# Side chain replacements in a minibinder against a STAS/SEC14 domain

The site on this STAS/SEC14 domain-containing protein from Christiangramia posed a mixed chemical problem. A binder had to cover nonpolar side chains on a helix and a neighboring strand while accommodating backbone groups that need hydrogen bonds, along with several charged residues. All effects described here were computed at the interfaces of predicted structures, and none was measured.

Target sequence: MSASQKQVELGFVNLSFYKDHVISSIKEGSVIELEEINALLNECKKFFGDKPHIYISIRKNNYNVNPLMYSLLNDYKALKGIAIVTGKPQTLSTAIFESKFAHLPFKVFVNLEEAKLWVKNAI

Starting binder, 63 residues: MEEEKEEIRRFFSKLFEQLFEELQRIEKSGGKSAEEEERELRRVVRRYNEIHDRYWEFMKELQ

Structure prediction before any mutation:
């Protein structure tokens, strides 16, 4: 149960930064487009620089990601993968659909502890 | 090698369609306990991660 090293709140998301991963909680009803992705990228690059890390998305809320935005990650070499944490059929289904557009490791877990174990093996 | 990549994407999309159908069944099932629903979701998650790992291995080899 370690505490985060830094927390950032952007209007649509709360980010908790750790040494090798960031935990993201996006607000209910958000739509993630270019502006939102750029904000997320800027915060991650500011904290991690070139350090390898995993982005963990807690999908307890319903929100939509424009799947074309995943192409913006193609040049983000420090990001080694994405982990989706969800316990609902609906959010799992949207995550699987989104994975078709991602060009990096894209894993799904039913709880945060399993995602954190994967981070240790992926980095 | 874009033609090979597209063929691989189409093949794995069919596998993902099976997962979507399973998720629809889980969502529409009434009367299940919370434990039973979590067990079914874990099965789908395991299958997804297995399929994705194979997909990722294929796509890496085509780089």
């Amino acid at each position: 149960m370690s505490a985060s090293q830094k927390q950032v709140e952007l209007g649509f998301v709360n980010l908790s930064f750790y040494k090798d991963h960031v935990i993201s909680s996006i607000k209910e009803g958000s739509v993630i487009e270019l502006e939102e992705i750029n904000a997320l990228l800027n915060e991650c690059k500011k904290f991690f620089g070139d350090k390898p890390h995993i982005y963990i998305s807690i999908r307890k809320n319903n929100y939509n990601v424009n799947p074309l935005m995943y192409s913006l990650l193609n040049d983000y070499k420090a990001l080694k993968g994405i982990a989706i944490v969800t316990g609902k059929p609906q959010t799992l289904s949207t995550a699987i659909f989104e994975s078709k557009f991602a060009h990096l490791p894209f894993k799904v877990f039913v709880n945060l502890e399993e995602a954190k174990l994967w981070v240790k093996n992926a980095i | 090698m874009e033609e090979e990549k597209e063929e691989i994407r189409r093949f794995f999309s069919k596998l993902f369609e099976q997962l979507f159908e399973e998720l629809q069944r889980i969502e529409k099932s009434g009367g299940k306990s919370a434990e039973e629903e979590e067990r079914e979701l874990r099965r789908v998650v395991r299958r997804y991660n297995e399929i994705h790992d194979r997909y990722w291995e294929f796509m890496k080899e085509l780089q």

At the start, the binder's first helix laid F16, L19, F20 and L23 along the target helix from P89 to K100. Its second helix followed target residues H103 to V110, with binder Y48, N49 and H52 hydrogen bonding to the strand's backbone. Binder R42 and D53 formed salt bridges with target E114 and K107, respectively. Each variant was made from the current lead, the best design up to that point, and compared with it.

## E to H at position 37, H to N at position 52

This pair was predicted to diminish binding sharply and was dropped. Binder H52 had touched target F106 and hydrogen bonded to its backbone, while binder E37 only grazed target P89. The variant could not be placed reliably on the target. The shorter asparagine may have failed to reach the strand, but neither replacement was tested alone.

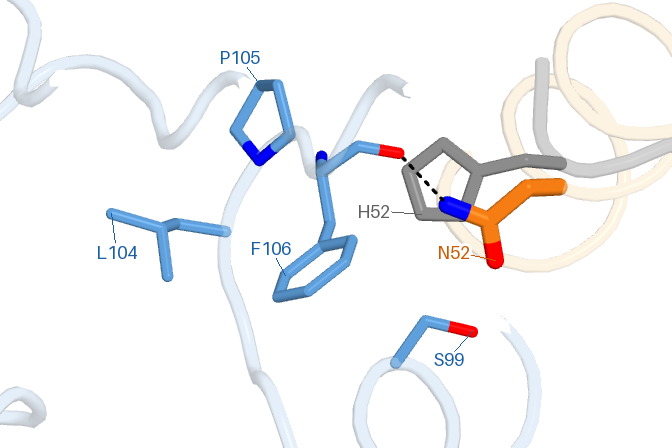
H to N at binder position 52, with the old side chain gray, the new one orange, and target S99, L104, P105 and F106 blue. Throughout, dashed lines are the polar contacts of just the one model drawn; the text follows the consensus of the predictions, so the two can differ.

## F to E at position 16, Y to R at position 48

Predicted binding stayed about level, so the starting design remained the current lead. Binder E16 exchanged nonpolar contact with target I96 and K100 for a salt bridge to that lysine. Binder R48 preserved the hydrogen bonds to target S99 and the F106 backbone but covered less of the strand. The new charge pair may have offset the lost packing.

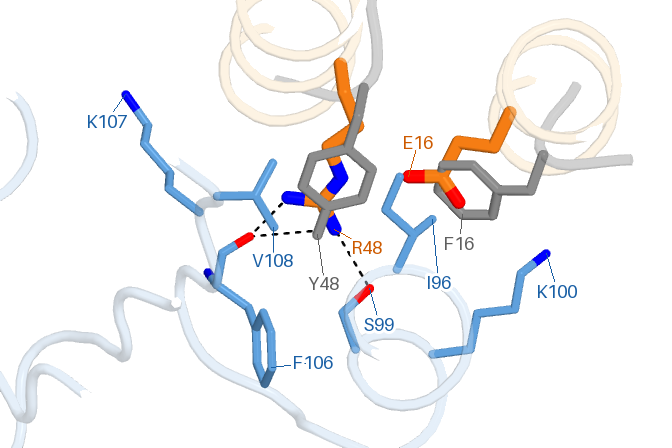
F to E at position 16 and Y to R at position 48, with target I96, S99, K100 and F106.

## E to R at position 27

This charge reversal was predicted to diminish binding greatly and was discarded. Binder E27 had only brushed target P89 and Q90, and the variant had no dependable bound arrangement. Such light contacts did not explain so large a loss.

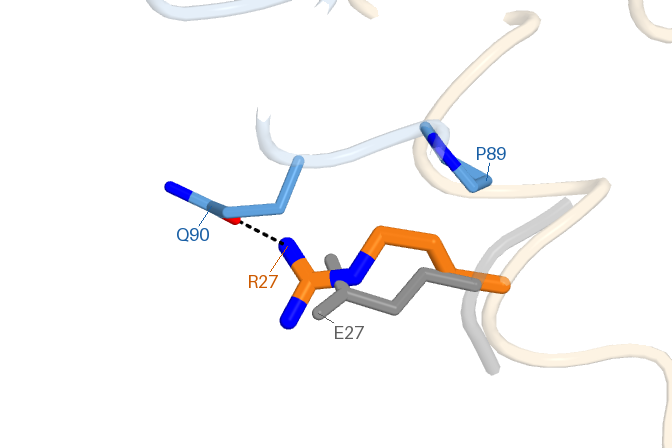
E to R at position 27, beside target P89 and Q90.

## L to V at position 41

Valine was predicted to boost binding, and this variant became the current lead. Binder L41 had rested against target K88 and P89, whereas V41 met G87 and P89. Binder V45 also gained contact with target V110, suggesting that the shorter side chain let the second helix settle closer.

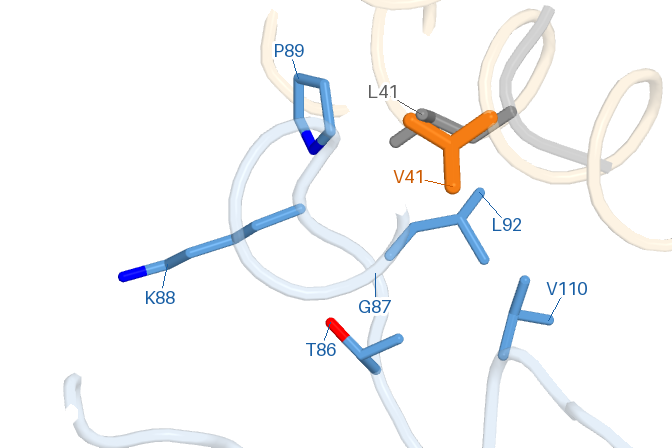
L to V at position 41, with target G87, K88, P89 and V110.

## E to D at position 37

Shortening this acidic side chain diminished predicted binding, so glutamate stayed. In the current lead, binder E37 lay against target P89, but D37 made no lasting contact. With the charge unchanged, the likely cause was the missing methylene, which had helped the side chain reach the proline ring.

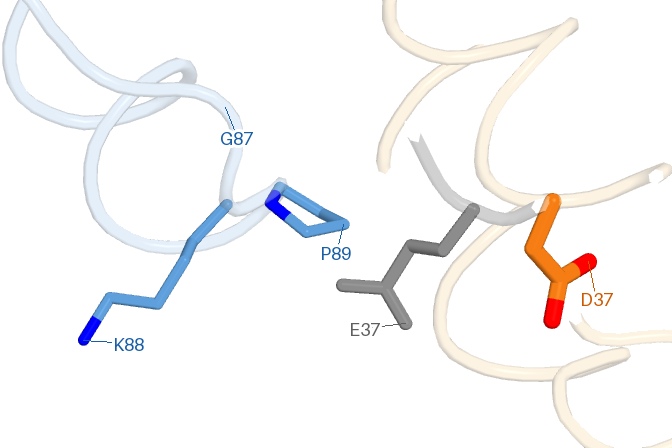
E to D at position 37, near target G87, K88 and P89.

## E to R at position 38, Y to F at position 48

These replacements made little difference to predicted binding and were not kept. Binder R38 skimmed target G87 and V110, where glutamate had made no consistent contact. Binder F48 still met target I96, S99, F106 and V108 but lost both of tyrosine's hydrogen bonds. The hydroxyl therefore looked dispensable, unless the arginine compensated for it.

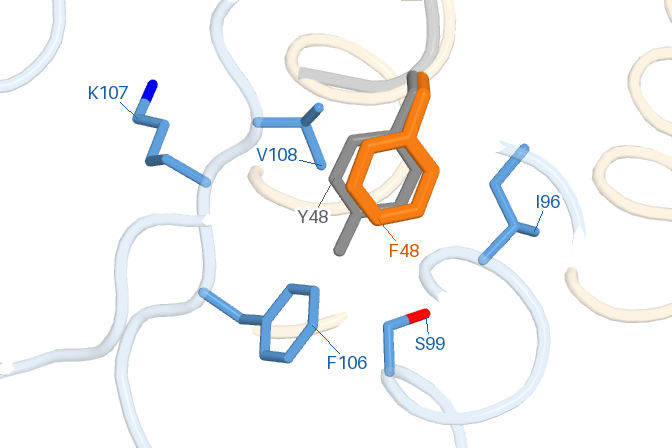
Y to F at position 48, among target I96, S99, F106 and V108.

## F to E at position 16, E to K at position 27, R to Q at position 42

Together, these were predicted to diminish binding severely, and the current lead stood. No trustworthy complex emerged. Binder F16 had covered target I96 and K100, binder E27 had met target Q90, and binder R42 had paired with target E114. The loss echoed the earlier positive charge at position 27, although any of the three could have contributed.

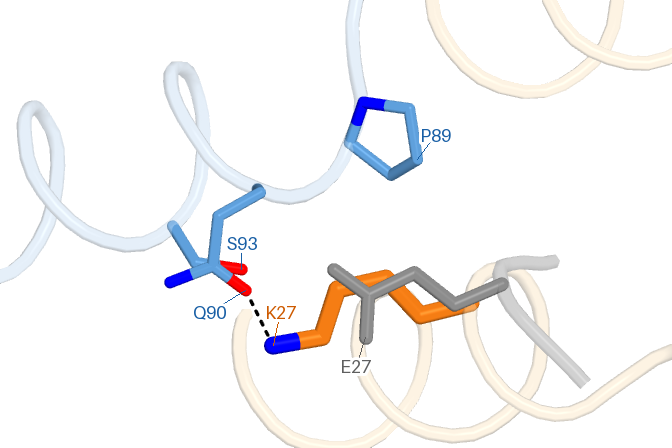
E to K at position 27, with target P89, Q90 and S93.

## H to Y at position 52

The larger ring was predicted to diminish binding, and histidine was retained. The hydrogen bond from this position moved from the backbone of target F106 to that of L104, and binder Y48 lost its packing against F106. Tyrosine was probably too long to preserve the original fit along the strand.

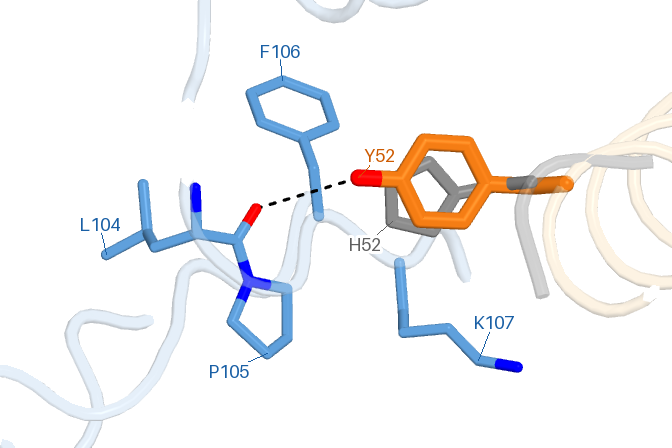
H to Y at position 52, alongside target L104, P105, F106 and K107.

## E to Y at position 27

Predicted binding was greatly diminished, and the variant was set aside. Binder Y27 still touched target Q90. Elsewhere, binder L19 lost target I96 while binder H52 gained target P105. These shifts hardly accounted for the size of the loss, though every variant lacking E27 fared badly, hinting that its negative charge mattered.

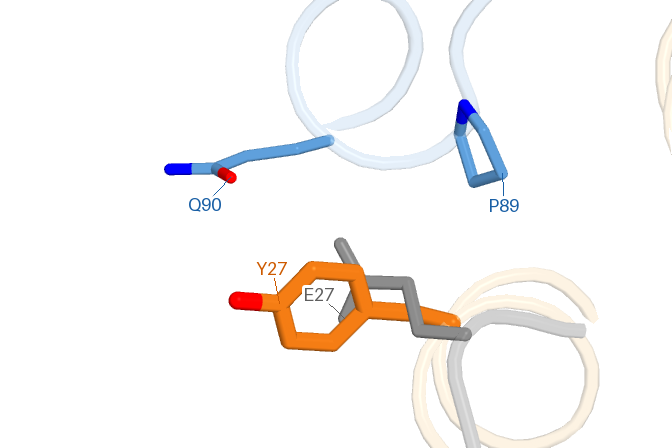
E to Y at position 27, next to target P89 and Q90.

## V to M at position 44

Methionine diminished predicted binding and was not adopted. Binder V44 had sat against target L92, which M44 scarcely reached despite its length. Binder F20 also lost contact with target I96 and F97. The compact, branched valine may have been better at keeping the helices seated.

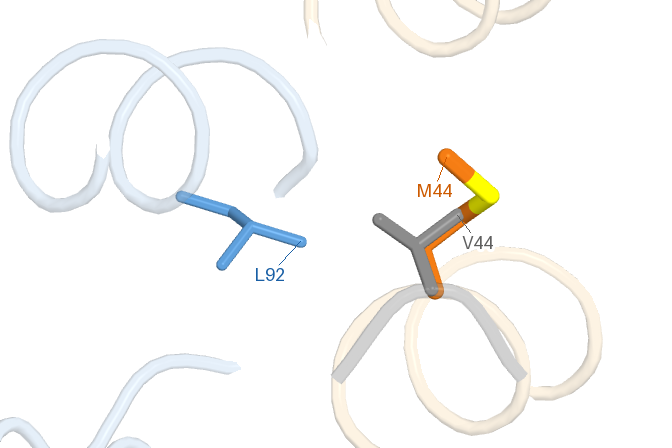
V to M at position 44, with target L92.

## L to K at position 23, E to D at position 38

This variant was predicted to diminish binding steeply and went no further. Its placement on the target was uncertain. Binder L23 had nestled among target P89, L92 and S93, while binder E38 had no regular partner. Putting a charge into that largely nonpolar patch was the likelier cause, though it was not isolated.

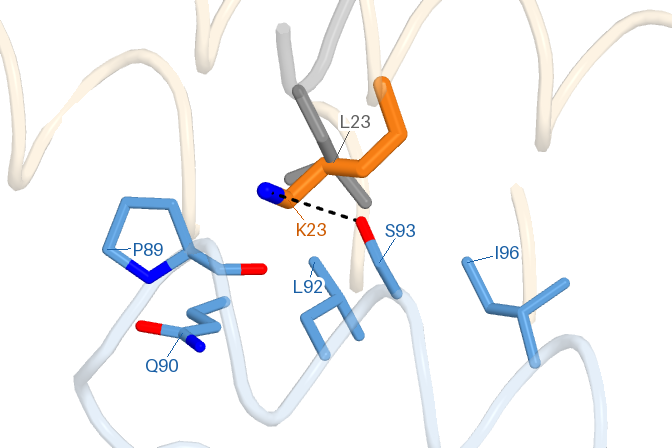
L to K at position 23, among target P89, L92, S93 and I96.

## F to L at position 16

A boost in binding was predicted, and leucine joined the current lead. Binder L16 kept the contacts with target I96 and K100. Binder S13 gained a hydrogen bond to that lysine, and binder H52 added contacts with target P105 and K107. A smaller nonpolar side chain apparently covered the same patch while allowing a closer fit elsewhere.

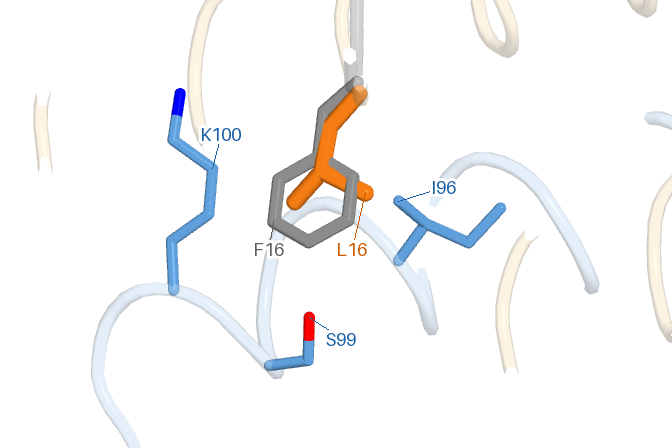
F to L at position 16, with target I96, S99 and K100.

## Y to H at position 48

This replacement was predicted to diminish binding markedly, so the current lead was unchanged. Binder H48 kept the hydrogen bond to target S99 but lost the one to the F106 backbone, along with contact with K107. On the first helix, binder S13, F20 and I26 lost interactions with target K100, I96 and P89, respectively. Since phenylalanine had been tolerated without either hydrogen bond, this wider loosening seemed the better explanation.

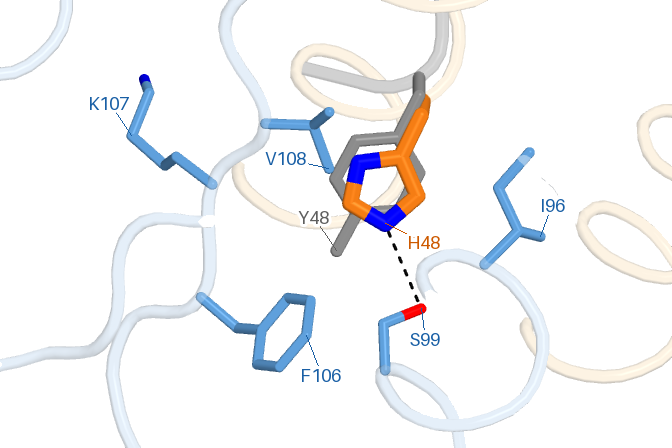
Y to H at position 48, with target I96, S99, F106 and K107.

## S to F at position 13, V to I at position 45

The two larger side chains were predicted to boost binding, and both were carried forward. Binder F13 lay against target K100 in place of serine's hydrogen bond. Binder I45 retained target L92, V108 and V110 and also reached F109. Added nonpolar contact plausibly helped, but the contributions could not be separated.

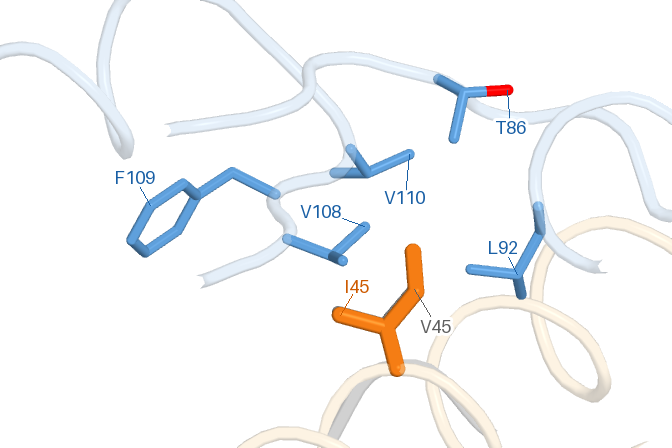
V to I at position 45, among target L92, V108, F109 and V110.

## F to I at position 20, Y to H at position 48

Predicted binding was essentially unchanged, and the current lead held. Binder I20 kept target I96 and F97 but left S93, while binder H48 again bonded to target S99 and not to the strand. Binder E17 gained a salt bridge to target K100, and binder H52 a hydrogen bond to target S99. These gains may have offset the cost seen earlier with H48, although the surrounding sequence had also changed.

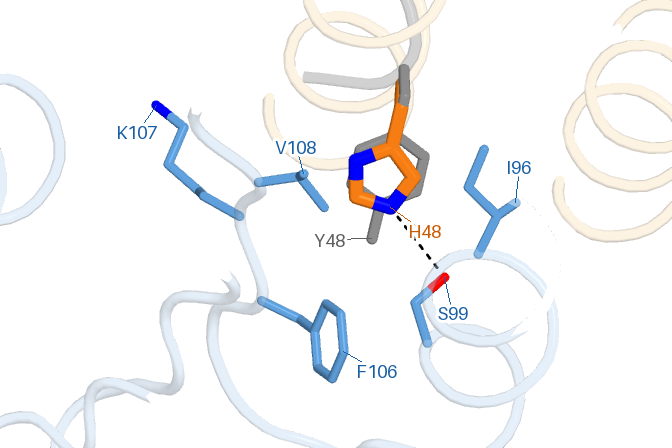
Y to H at position 48, beside target I96, S99, F106 and V108.

## L to V at position 23, I to H at position 26, V to I at position 41

This combination diminished predicted binding and was dropped. Binder V23 kept leucine's partners, binder H26 lost target P89, and binder I41 added target K88 and L92. Meanwhile, binder L16, F20 and Y48 all lost contact with target I96. Repacking around the proline may have shifted the binder away from the middle of the site.

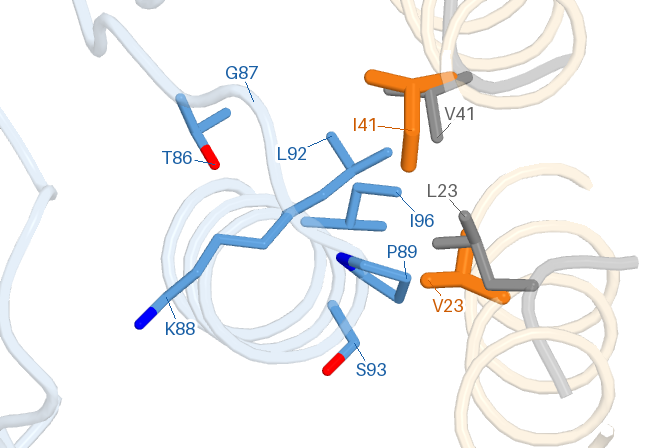
L to V at position 23 and V to I at position 41, with target K88, P89, L92 and I96.

## F to Q at position 20, L to F at position 23

The pair was predicted to diminish binding, and neither replacement was kept. Binder Q20 hydrogen bonded to the backbone of target S93 and still met I96, but lost F97. Binder F23 touched target P89 and L92 but not S93, and binder L19, I26 and E27 also lost interactions. The new hydrogen bond apparently did not repay the poorer fit along the first helix.

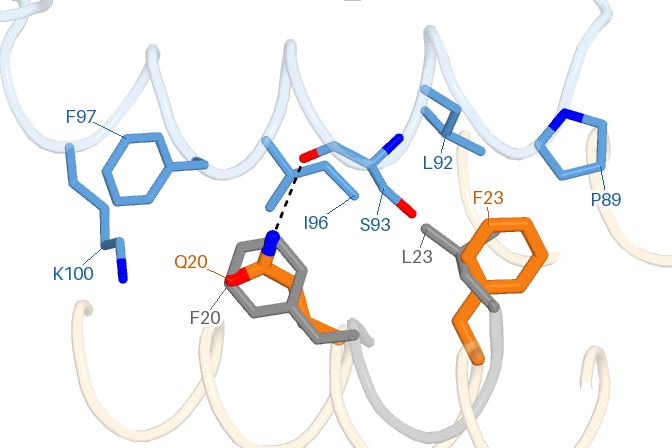
F to Q at position 20 and L to F at position 23, with target P89, L92, S93, I96 and F97.

## F to I at position 20, Y to H at position 48, W to Y at position 56

These three were predicted to boost binding, and the variant became the current lead. Binder I20 again met target I96 and F97, binder H48 bonded to target S99, and binder E17 paired with target K100. The first two replacements had been neutral together, which pointed to Y56 as the difference in this setting. It touched target H103, L104 and P105 just as tryptophan had, so its own contacts did not explain the gain.

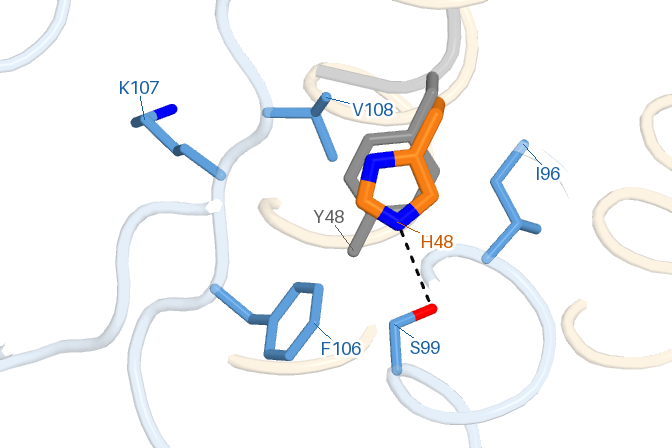
Y to H at position 48, near target I96, S99 and F106.

## I to F at position 45, N to H at position 49, D to S at position 53

Predicted binding was heavily diminished, and the variant was rejected. No reliable bound structure was obtained. Binder I45 had fitted against target L92 and V108, binder N49 had bonded to the backbone of target V108, and binder D53 had paired with target K107. Crowding, a disturbed hydrogen bond and the lost salt bridge were all plausible causes.

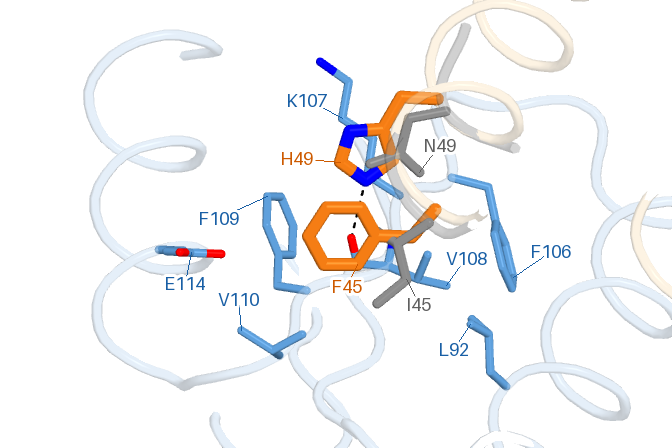
I to F at position 45 and N to H at position 49, with target L92, K107, V108 and F109.

## The resulting design and what the site favored

The best design overall was: MEEEKEEIRRFFFKLLEQLIEELQRIEKSGGKSAEEEEREVRRVIRRHNEIHDRYYEFMKELQ

It carried S to F at position 13, F to L at position 16, F to I at position 20, L to V at position 41, V to I at position 45, Y to H at position 48 and W to Y at position 56. Together they were predicted to boost binding greatly over the start, and the interface was modelled with confidence.

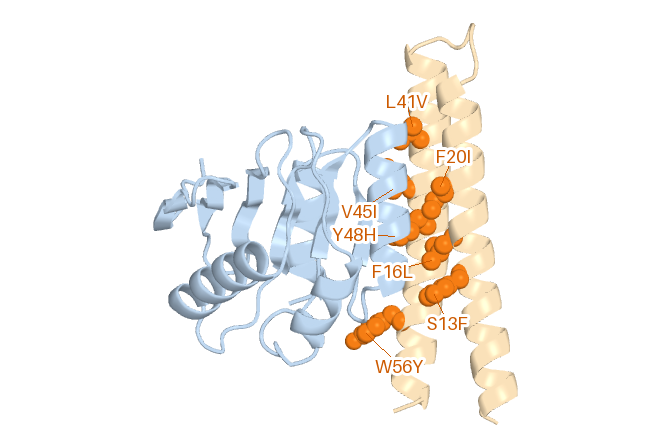
The whole final complex, with the target pale blue, the binder pale orange and the side chains that differ from the start as orange spheres.

Along the target helix, the predictions favored nonpolar side chains of moderate size. Binder L16, L19 and I20 surrounded target I96, while binder L23, V41, V44 and I45 covered the patch formed by target P89 and L92. Binder F13 and E17 offered target K100 a nonpolar surface and an opposite charge. Glutamate was preferred at binder positions 27 and 37, despite their modest contacts.

Along the target strand and adjoining loop, the favored design placed polar groups within reach of partners: binder N49 at the backbone of target V108, binder H48 at target S99, binder H52 at the backbone of target S99 and A102, and binder D53 at target K107. Binder Y56 covered the loop with an aromatic ring. Position 48 accepted several chemistries in combination with other replacements, but histidine was tolerated only in variants that also carried I20.

The predictions argued against replacing binder E27, shortening E37, or lengthening the side chains at positions 44 and 52. Less directly, because the evidence came from combined replacements, they disfavored a polar residue at position 20, a charge at position 23, and changing positions 45, 49 and 53 together.